Nanobody replacements against a TIGR02450 family Trp-rich protein

The target, a TIGR02450 family Trp-rich protein from Burkholderiaceae: MPQDQNFVDVKKLHHSKWTAVTPIERQKHFMVVQVIVPEDGSPIRQVVIEAVLTRQQKTIEWRSLKSREHWRSGWS

The starting binder, a nanobody: QVQLVESVGGLVQPGDSLRLSCAASGPPRSFFATAWFRQVPGKEREFVSHIRWDGETGYADSVEGRFTISRDSAKRTVYLQMNTLAPEDTAAYYCAAAILFDLDGRRPGNYDSWGQGTLVTVSS

A model of the two together, with the target as the first chain:
Amino acid sequence: MPQDQNFVDVKKLHHSKWTAVTPIERQKHFMVVQVIVPEDGSPIRQVVIEAVLTRQQKTIEWRSLKSREHWRSGWS
Amino acid sequence: QVQLVESVGGLVQPGDSLRLSCAASGPPRSFFATAWFRQVPGKEREFVSHIRWDGETGYADSVEGRFTISRDSAKRTVYLQMNTLAPEDTAAYYCAAAILFDLDGRRPGNYDSWGQGTLVTVSS
């Protein structure tokens, strides 16, 4: 049942705020700090998220932000 | 602390089918992906198939059309149905789970937990 997904508008990804449902290495709050635009004109696939607490960055598949089992929109 | 346990593989003849399972135990954490990789002695682990958090599947070209990955979420188990087996499918098969982040699912280094592997032998 895919109906329990977060709404994600790819044009609004930059600076979007996210909360990990299960903290990742003790990190709970993240922000999209970069949207990676492929040079070959392919659709956007990846973003860079940054943990607020540690400033650590990770390149992830942006579609995973739709998973309500893994992410909540906003910082909570 | 998540553990993955593959079913027992086997020795089969060319053209046979075999179904592998991968059962997860430990904390009831949702995975971004579960995948199968295989390895022949002396070679690197090779991507076989994955199933993602949204149910999307992917296959290596060498197995597409013959292998099918599926998931039973209630049992925390992923299956690999292997049809039309050939000697070149002989390998140790490994189950892997991506737990922390949703990364490129075809790279073994992007998986956080691994099973011990199970041997599948297709006689020649």

The target's site includes strand residues Ala20, Phe30, Ile49, Lys58 to Glu61 and Trp71, helical Arg63, Ser64 and Lys66, and loop residues such as Thr22, Ile24, Ser67, Glu69 and His70. Numbering is sequential along each chain, without an antibody scheme. Every replacement is in the binder, and each variant is built on and compared with the best design so far, initially the starting one. All structures and binding outcomes here are computed, not measured.

Does changing phenylalanine 32 to asparagine, where the CDR1 ring rests against target Ser64 and His70, compromise predicted binding? Yes, severely, and the variant is dropped. No reliable complex emerges, which suggests that a small polar amide cannot stand in for this nonpolar surface.

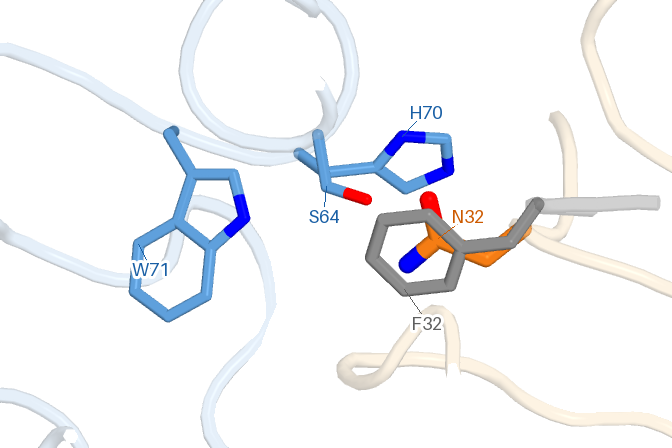
Phenylalanine 32 to asparagine beside target Ser64, His70 and Trp71, with the old side chain gray, the new one orange and target residues blue. Here and below, any dashes link polar atoms that lie close in one sampled model; the text counts only contacts that most of the models share.

Binder Arg29 touches target Thr22, while in CDR2 Trp53 lies against target Ser64, Lys66 and Ser67, and Asp54 forms a salt bridge with target Arg63. Is changing arginine 29 to glutamate, tryptophan 53 to proline and aspartate 54 to glutamate bad news for modelled binding? Yes, very bad news. The binder finds no dependable placement. Proline removes a broad ring and constrains the backbone, but the three effects cannot be separated.

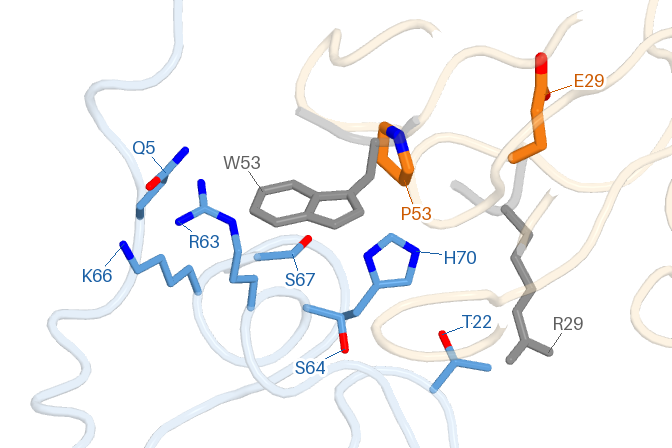
Tryptophan 53 to proline and arginine 29 to glutamate, laid onto the earlier pose near target Thr22, Arg63, Ser64, Lys66 and Ser67.

Binder Phe32 meets target Ser64 and His70, Glu56 has no lasting contact, and CDR3's Leu103 touches target Ile60. Does changing phenylalanine 32 to methionine, glutamate 56 to arginine and leucine 103 to arginine favour or disfavour predicted binding? It favours it, and all three carry forward. Met32 and Arg103 keep the old partners, though Arg103 nears the like charge of target Lys58, and Arg56 stays unengaged. Binder Pro28, Ile99 and Leu100 gain target Thr22, Ile24 and Ala20 respectively, while some other contacts lapse. No single replacement can take the credit.

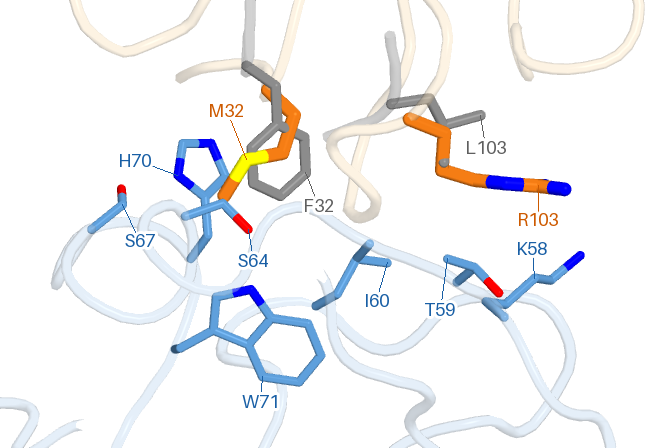
Phenylalanine 32 to methionine and leucine 103 to arginine, with target Lys58, Ile60, Ser64 and His70.

Would changing arginine 52 to lysine, at a CDR2 position that only grazes target Glu61, likely compromise the binder's hold? Unlikely; the predicted hold tightens, and Lys52 is kept. It has no consistent contact itself, but binder Trp53 now reaches target Arg63, and binder Arg103 hydrogen-bonds to the backbone of target Thr59. The smaller side chain may let its neighbours settle.

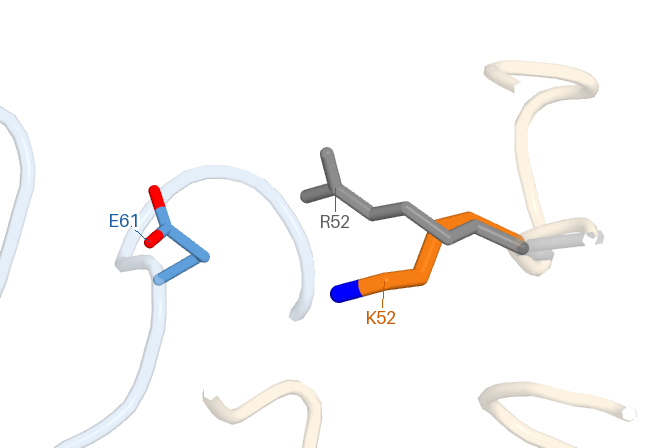
Arginine 52 to lysine near target Glu61.

Binder Arg103 lies along target Lys58 and Ile60 and bonds to the Thr59 backbone. True or false: changing arginine 103 to glutamine would boost predicted affinity. False; it stays about level, and arginine remains. Glutamine touches only target Lys58, so relief from charge repulsion may offset the lost packing and hydrogen bond.

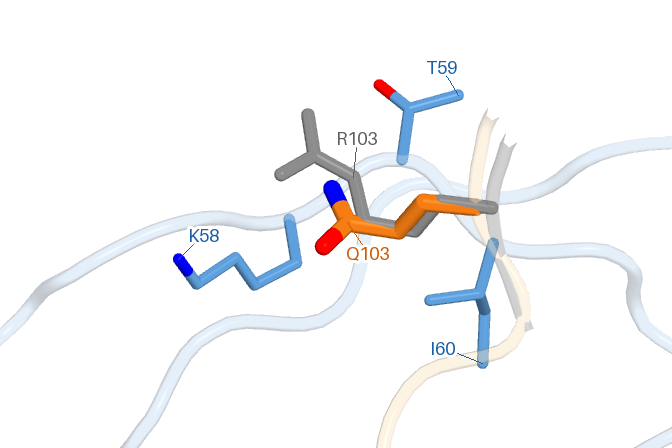
Arginine 103 to glutamine beside target Lys58, Thr59 and Ile60.

Does changing phenylalanine 31 to glycine, where the ring just brushes target His70, compromise computed binding? Yes, greatly, leaving no trustworthy complex, so Phe31 stays. Such a faint contact does not explain the loss. Perhaps the ring supports the shape of CDR1, which glycine would loosen.

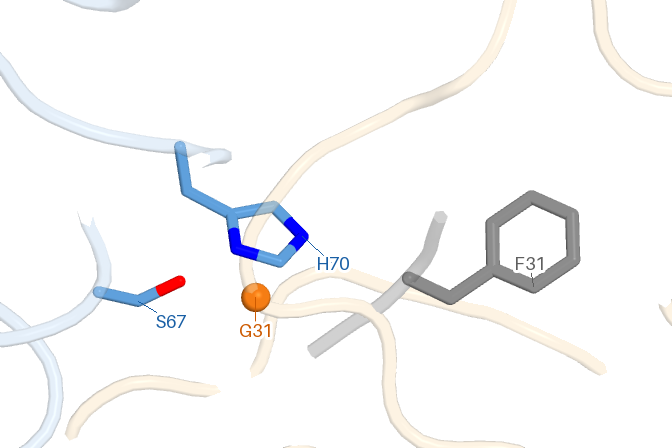
Phenylalanine 31 to glycine, laid onto the earlier pose near target Ser67 and His70.

Is changing arginine 103 to tryptophan, at the position contacting target Lys58, Thr59 and Ile60, bad news for predicted binding? Yes, by a wide margin. The ring sits on target Thr59 and Ile60, and binder Lys52 and Arg56 gain salt bridges to target Glu61. However, binder Asp102 loses its backbone hydrogen bond and packing with Glu61. The rigid bulk probably shifts CDR3 off the target strand, and the new charge pairs do not compensate.

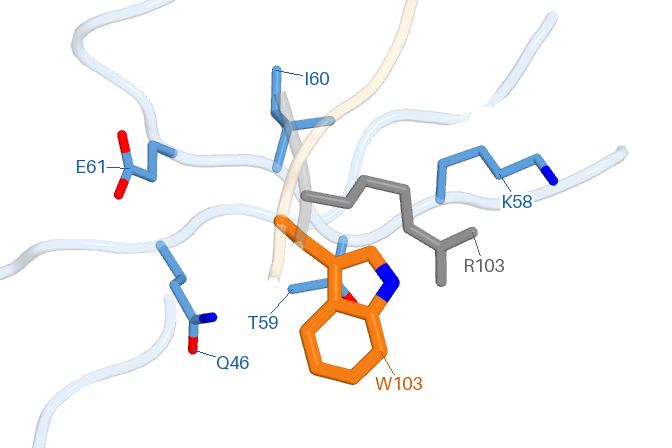
Arginine 103 to tryptophan with target Lys58, Thr59, Ile60 and Glu61.

Binder Phe101 in CDR3 nestles among target Phe30, Ile49, Lys58, Ile60 and Trp71, and Arg103 runs along target Lys58 to Ile60. Does changing phenylalanine 101 to tryptophan and arginine 103 to serine favour or disfavour modelled binding? It strongly disfavours it. Trp101 misses target Ile49 and Trp71, Ser103 scarcely reaches target Thr59, and binder Leu100 loses target Phe30. An oversized ring, a shortened neighbour or both could be responsible.

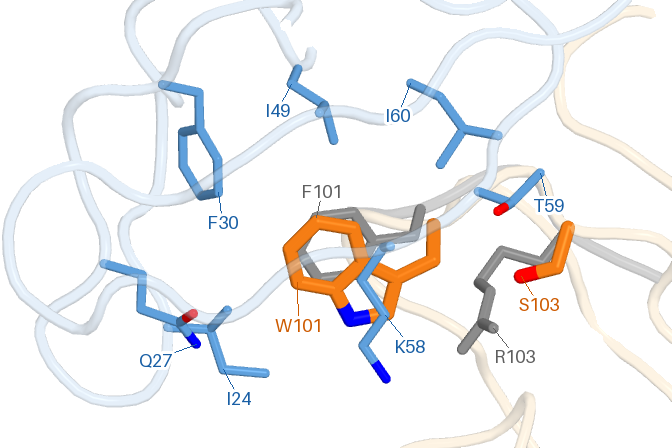
Phenylalanine 101 to tryptophan and arginine 103 to serine, with target Phe30, Ile49, Lys58, Thr59 and Ile60.

Would changing leucine 100 to valine, where the side chain meets target Ala20, Ile24, Phe30 and Trp71, likely compromise the hold? Yes, the predicted hold is far weaker. Valine retains only target Ile24 and Trp71, while binder Trp53 loses target Arg63 and binder Arg103 loses its bond to target Thr59. The shorter side chain seems unable to fill this hydrophobic patch.

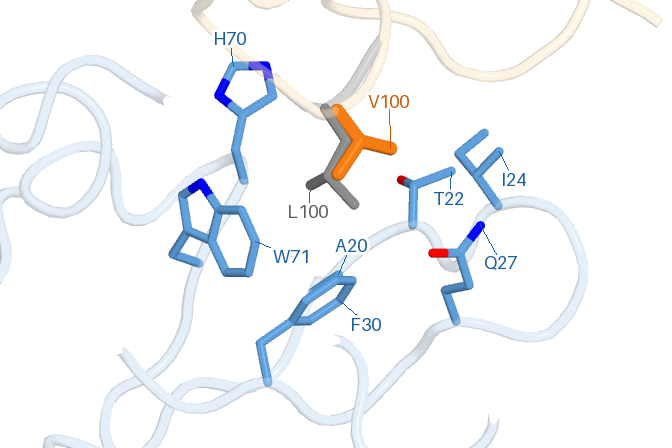
Leucine 100 to valine among target Ala20, Ile24, Phe30 and Trp71.

True or false: changing phenylalanine 101 to tryptophan alone, amid target Phe30, Ile49, Lys58, Ile60 and Trp71, would boost computed affinity. False; it falls sharply. The larger ring trades target Ile49 for Ile24, and binder Arg103 loses its bond to target Thr59. Tryptophan probably fits this hollow poorly, and it produces a large predicted loss even without Ser103.

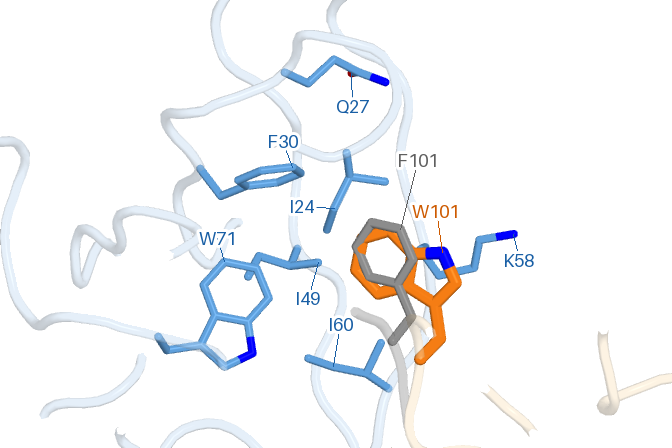
Phenylalanine 101 to tryptophan among target Ile24, Phe30, Ile49, Lys58, Ile60 and Trp71.

Binder Ser30 hydrogen-bonds to target Glu69 and His70, Phe31 skims target His70, and Ile99 touches target Ile24. Does changing serine 30 to leucine, phenylalanine 31 to glutamine and isoleucine 99 to phenylalanine compromise predicted binding? Yes, badly, with no credible binding arrangement. Leucine lacks serine's hydrogen-bonding hydroxyl, but losing the ring at 31 or adding one at 99 could matter as much.

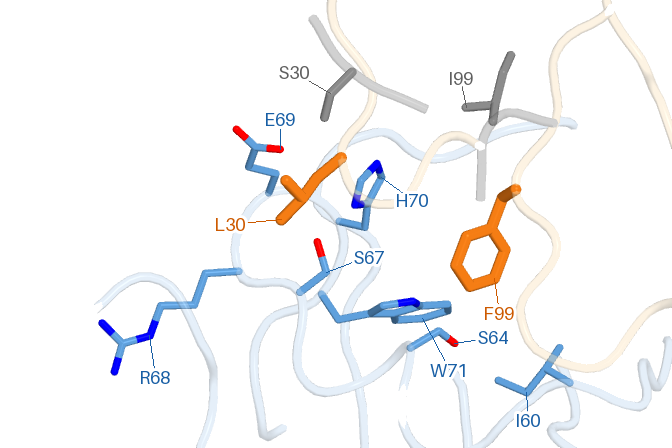
Serine 30 to leucine and isoleucine 99 to phenylalanine, laid onto the earlier pose near target Ile60, Glu69, His70 and Trp71.

Binder Asp102 touches target Glu61 and Ser64, and its backbone bonds to that of Glu61. Is changing aspartate 102 to tyrosine bad news for modelled binding? No, it is neither good nor bad, and aspartate stays. Tyrosine loses target Ser64 and nearby contacts reshuffle, but the packing and backbone bond with Glu61 survive. A bond between main chains needs no particular side chain, which may explain the tolerance.

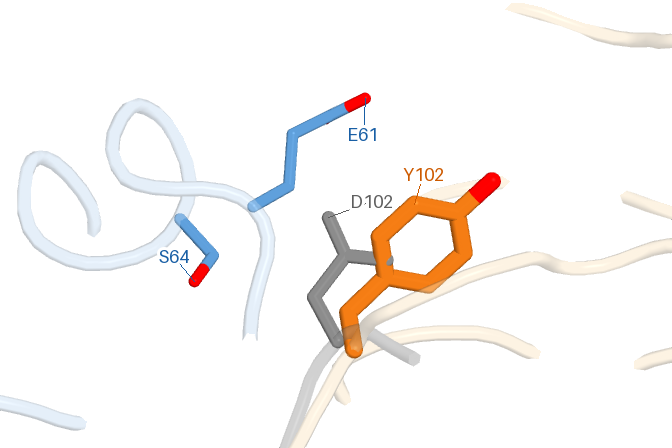
Aspartate 102 to tyrosine beside target Glu61 and Ser64.

Binder Phe101 occupies the hollow around target Phe30, Ile60 and Trp71, while Asp112 is at the fringe of target Ile24. Does changing phenylalanine 101 to isoleucine and aspartate 112 to asparagine favour or disfavour predicted binding? It heavily disfavours it, and no convincing complex forms. Losing the flat aromatic ring is the likelier cause, though the two replacements are not tested apart.

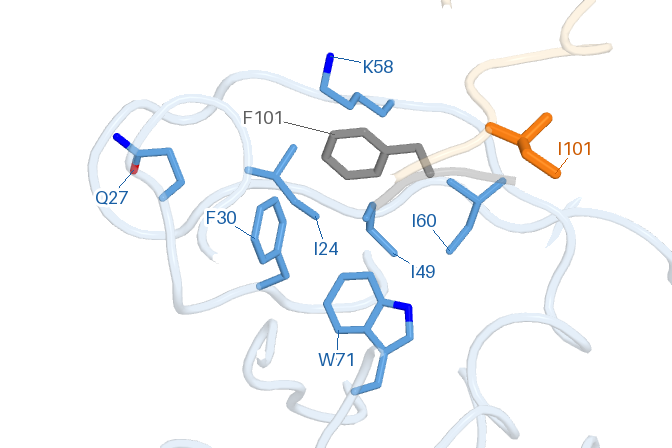
Phenylalanine 101 to isoleucine with target Phe30, Ile49, Lys58, Ile60 and Trp71.

Would changing tryptophan 53 to threonine, where the ring covers target Arg63, Ser64 and Ser67, likely compromise the hold? Yes, the computed hold weakens greatly. Threonine makes no stable contact with the target. It is presumably too small to span the helix surface that tryptophan covers.

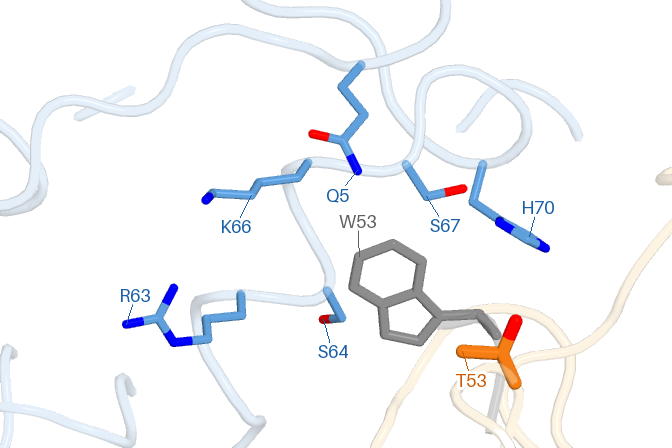
Tryptophan 53 to threonine near target Arg63, Ser64, Lys66 and Ser67.

Binder Arg29 by now has no persistent contact, and Ile99 leans on target Ile24. True or false: changing arginine 29 to asparagine and isoleucine 99 to leucine would boost predicted affinity. True; it rises, and both carry forward. Asn29 is likewise unengaged and Leu99 still meets target Ile24, so the contacts do not explain the gain or show which replacement supplies it.

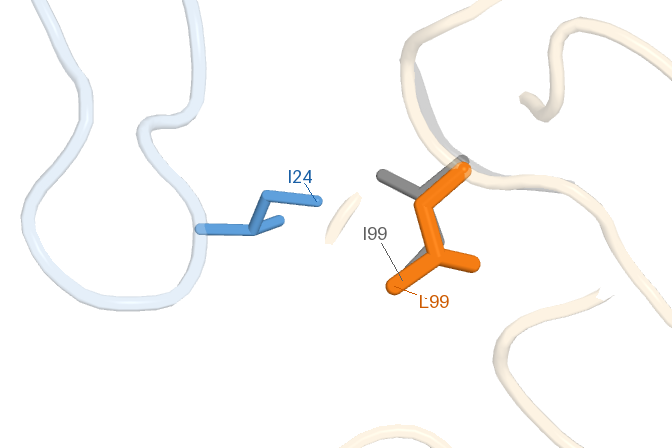
Isoleucine 99 to leucine beside target Ile24.

Binder Pro28 rests on target Thr22, and Arg103 on target Lys58 and Ile60. Does changing proline 28 to valine and arginine 103 to threonine compromise modelled binding? Yes, it does, and neither is kept. Val28 loses Thr22 and Thr103 only grazes target Thr59 and Ile60, although binder Phe101 picks up target Ile49. Thinner packing at either changed position could account for the decline.

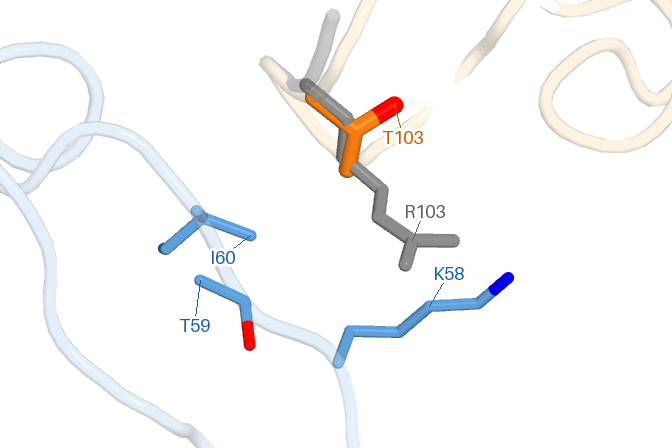
Arginine 103 to threonine with target Lys58, Thr59 and Ile60.

Binder Met32 touches target Ser64 and His70, and Phe101 touches target Phe30, Lys58, Ile60 and Trp71. Is changing methionine 32 to phenylalanine and phenylalanine 101 to asparagine bad news for predicted binding? Yes, extremely, as the complex can no longer be placed reliably. Since the starting design accommodates Phe32, suspicion falls mainly on putting a polar amide into the hydrophobic hollow.

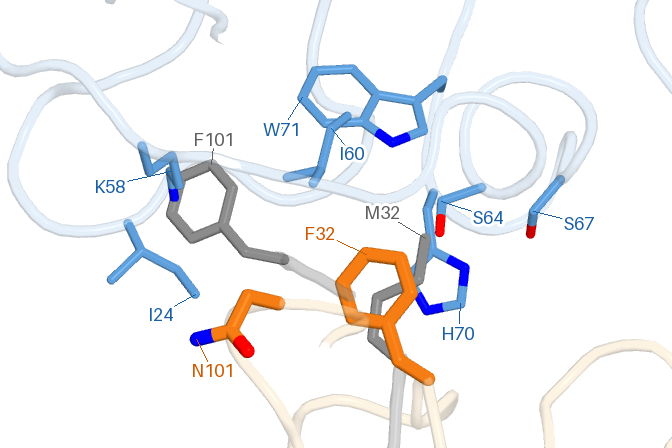
Phenylalanine 101 to asparagine and methionine 32 to phenylalanine, with target Lys58, Ile60, Ser64, His70 and Trp71.

Does changing leucine 100 to phenylalanine, against target Ala20, Ile24, Phe30 and Trp71, favour or disfavour computed binding? It disfavours it greatly. The ring leaves target Ala20 and extends to Ile49, Lys58 and Ile60, while binder Ser30 loses a hydrogen bond to target His70. It may intrude on the space used by binder Phe101. With valine also faring poorly, fit seems to count for more than hydrophobic bulk.

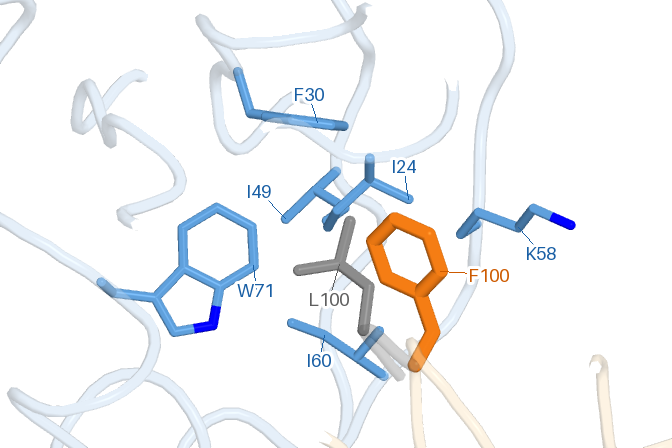
Leucine 100 to phenylalanine, with the old binder laid onto the new pose, among target Ile24, Phe30, Ile49, Lys58, Ile60 and Trp71.

The best design overall carries Asn29, Met32, Lys52, Arg56, Leu99 and Arg103. Its interface is modelled with confidence, and its predicted binding is far better than at the start.

Its sequence is: QVQLVESVGGLVQPGDSLRLSCAASGPPNSFMATAWFRQVPGKEREFVSHIKWDGRTGYADSVEGRFTISRDSAKRTVYLQMNTLAPEDTAAYYCAAALLFDRDGRRPGNYDSWGQGTLVTVSS

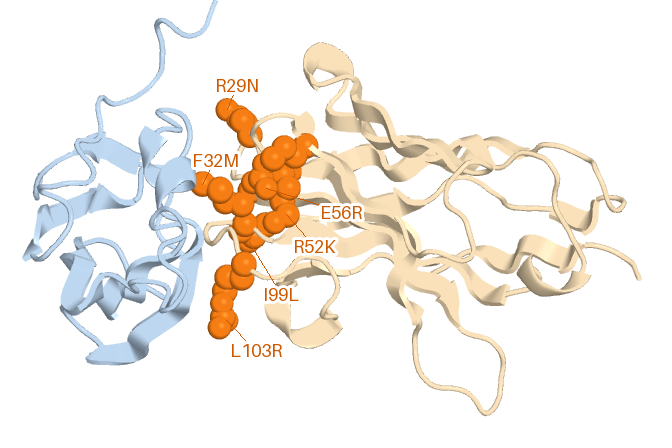
The final complex, with the target pale blue, the binder pale orange and side chains that differ from the start as orange spheres.

The predictions favour a closely fitted hydrophobic pair in CDR3: binder Leu100 against target Ala20, Ile24, Phe30 and Trp71, and binder Phe101 against target Phe30, Lys58, Ile60 and Trp71. Beside them, binder Leu99 covers target Ile24. Binder position 102 accepts aspartate or tyrosine, both keeping the backbone bond to target Glu61, and position 103 suits a long, flexible arginine or glutamine beside target Lys58.

In the other loops, the predictions favour broad Trp53 over the target helix, nonpolar Met32 against target Ser64 and His70, a retained Phe31, and lysine over arginine at 52. Binder Ser30, bonding to target Glu69 and His70, and Pro28, on target Thr22, look worth keeping, though neither is tested alone. The models argue against resizing binder positions 100 or 101, a small polar residue at 32 or 53, glycine at 31, tryptophan at 103, and gaining salt bridges at the expense of the backbone pairing with target Glu61.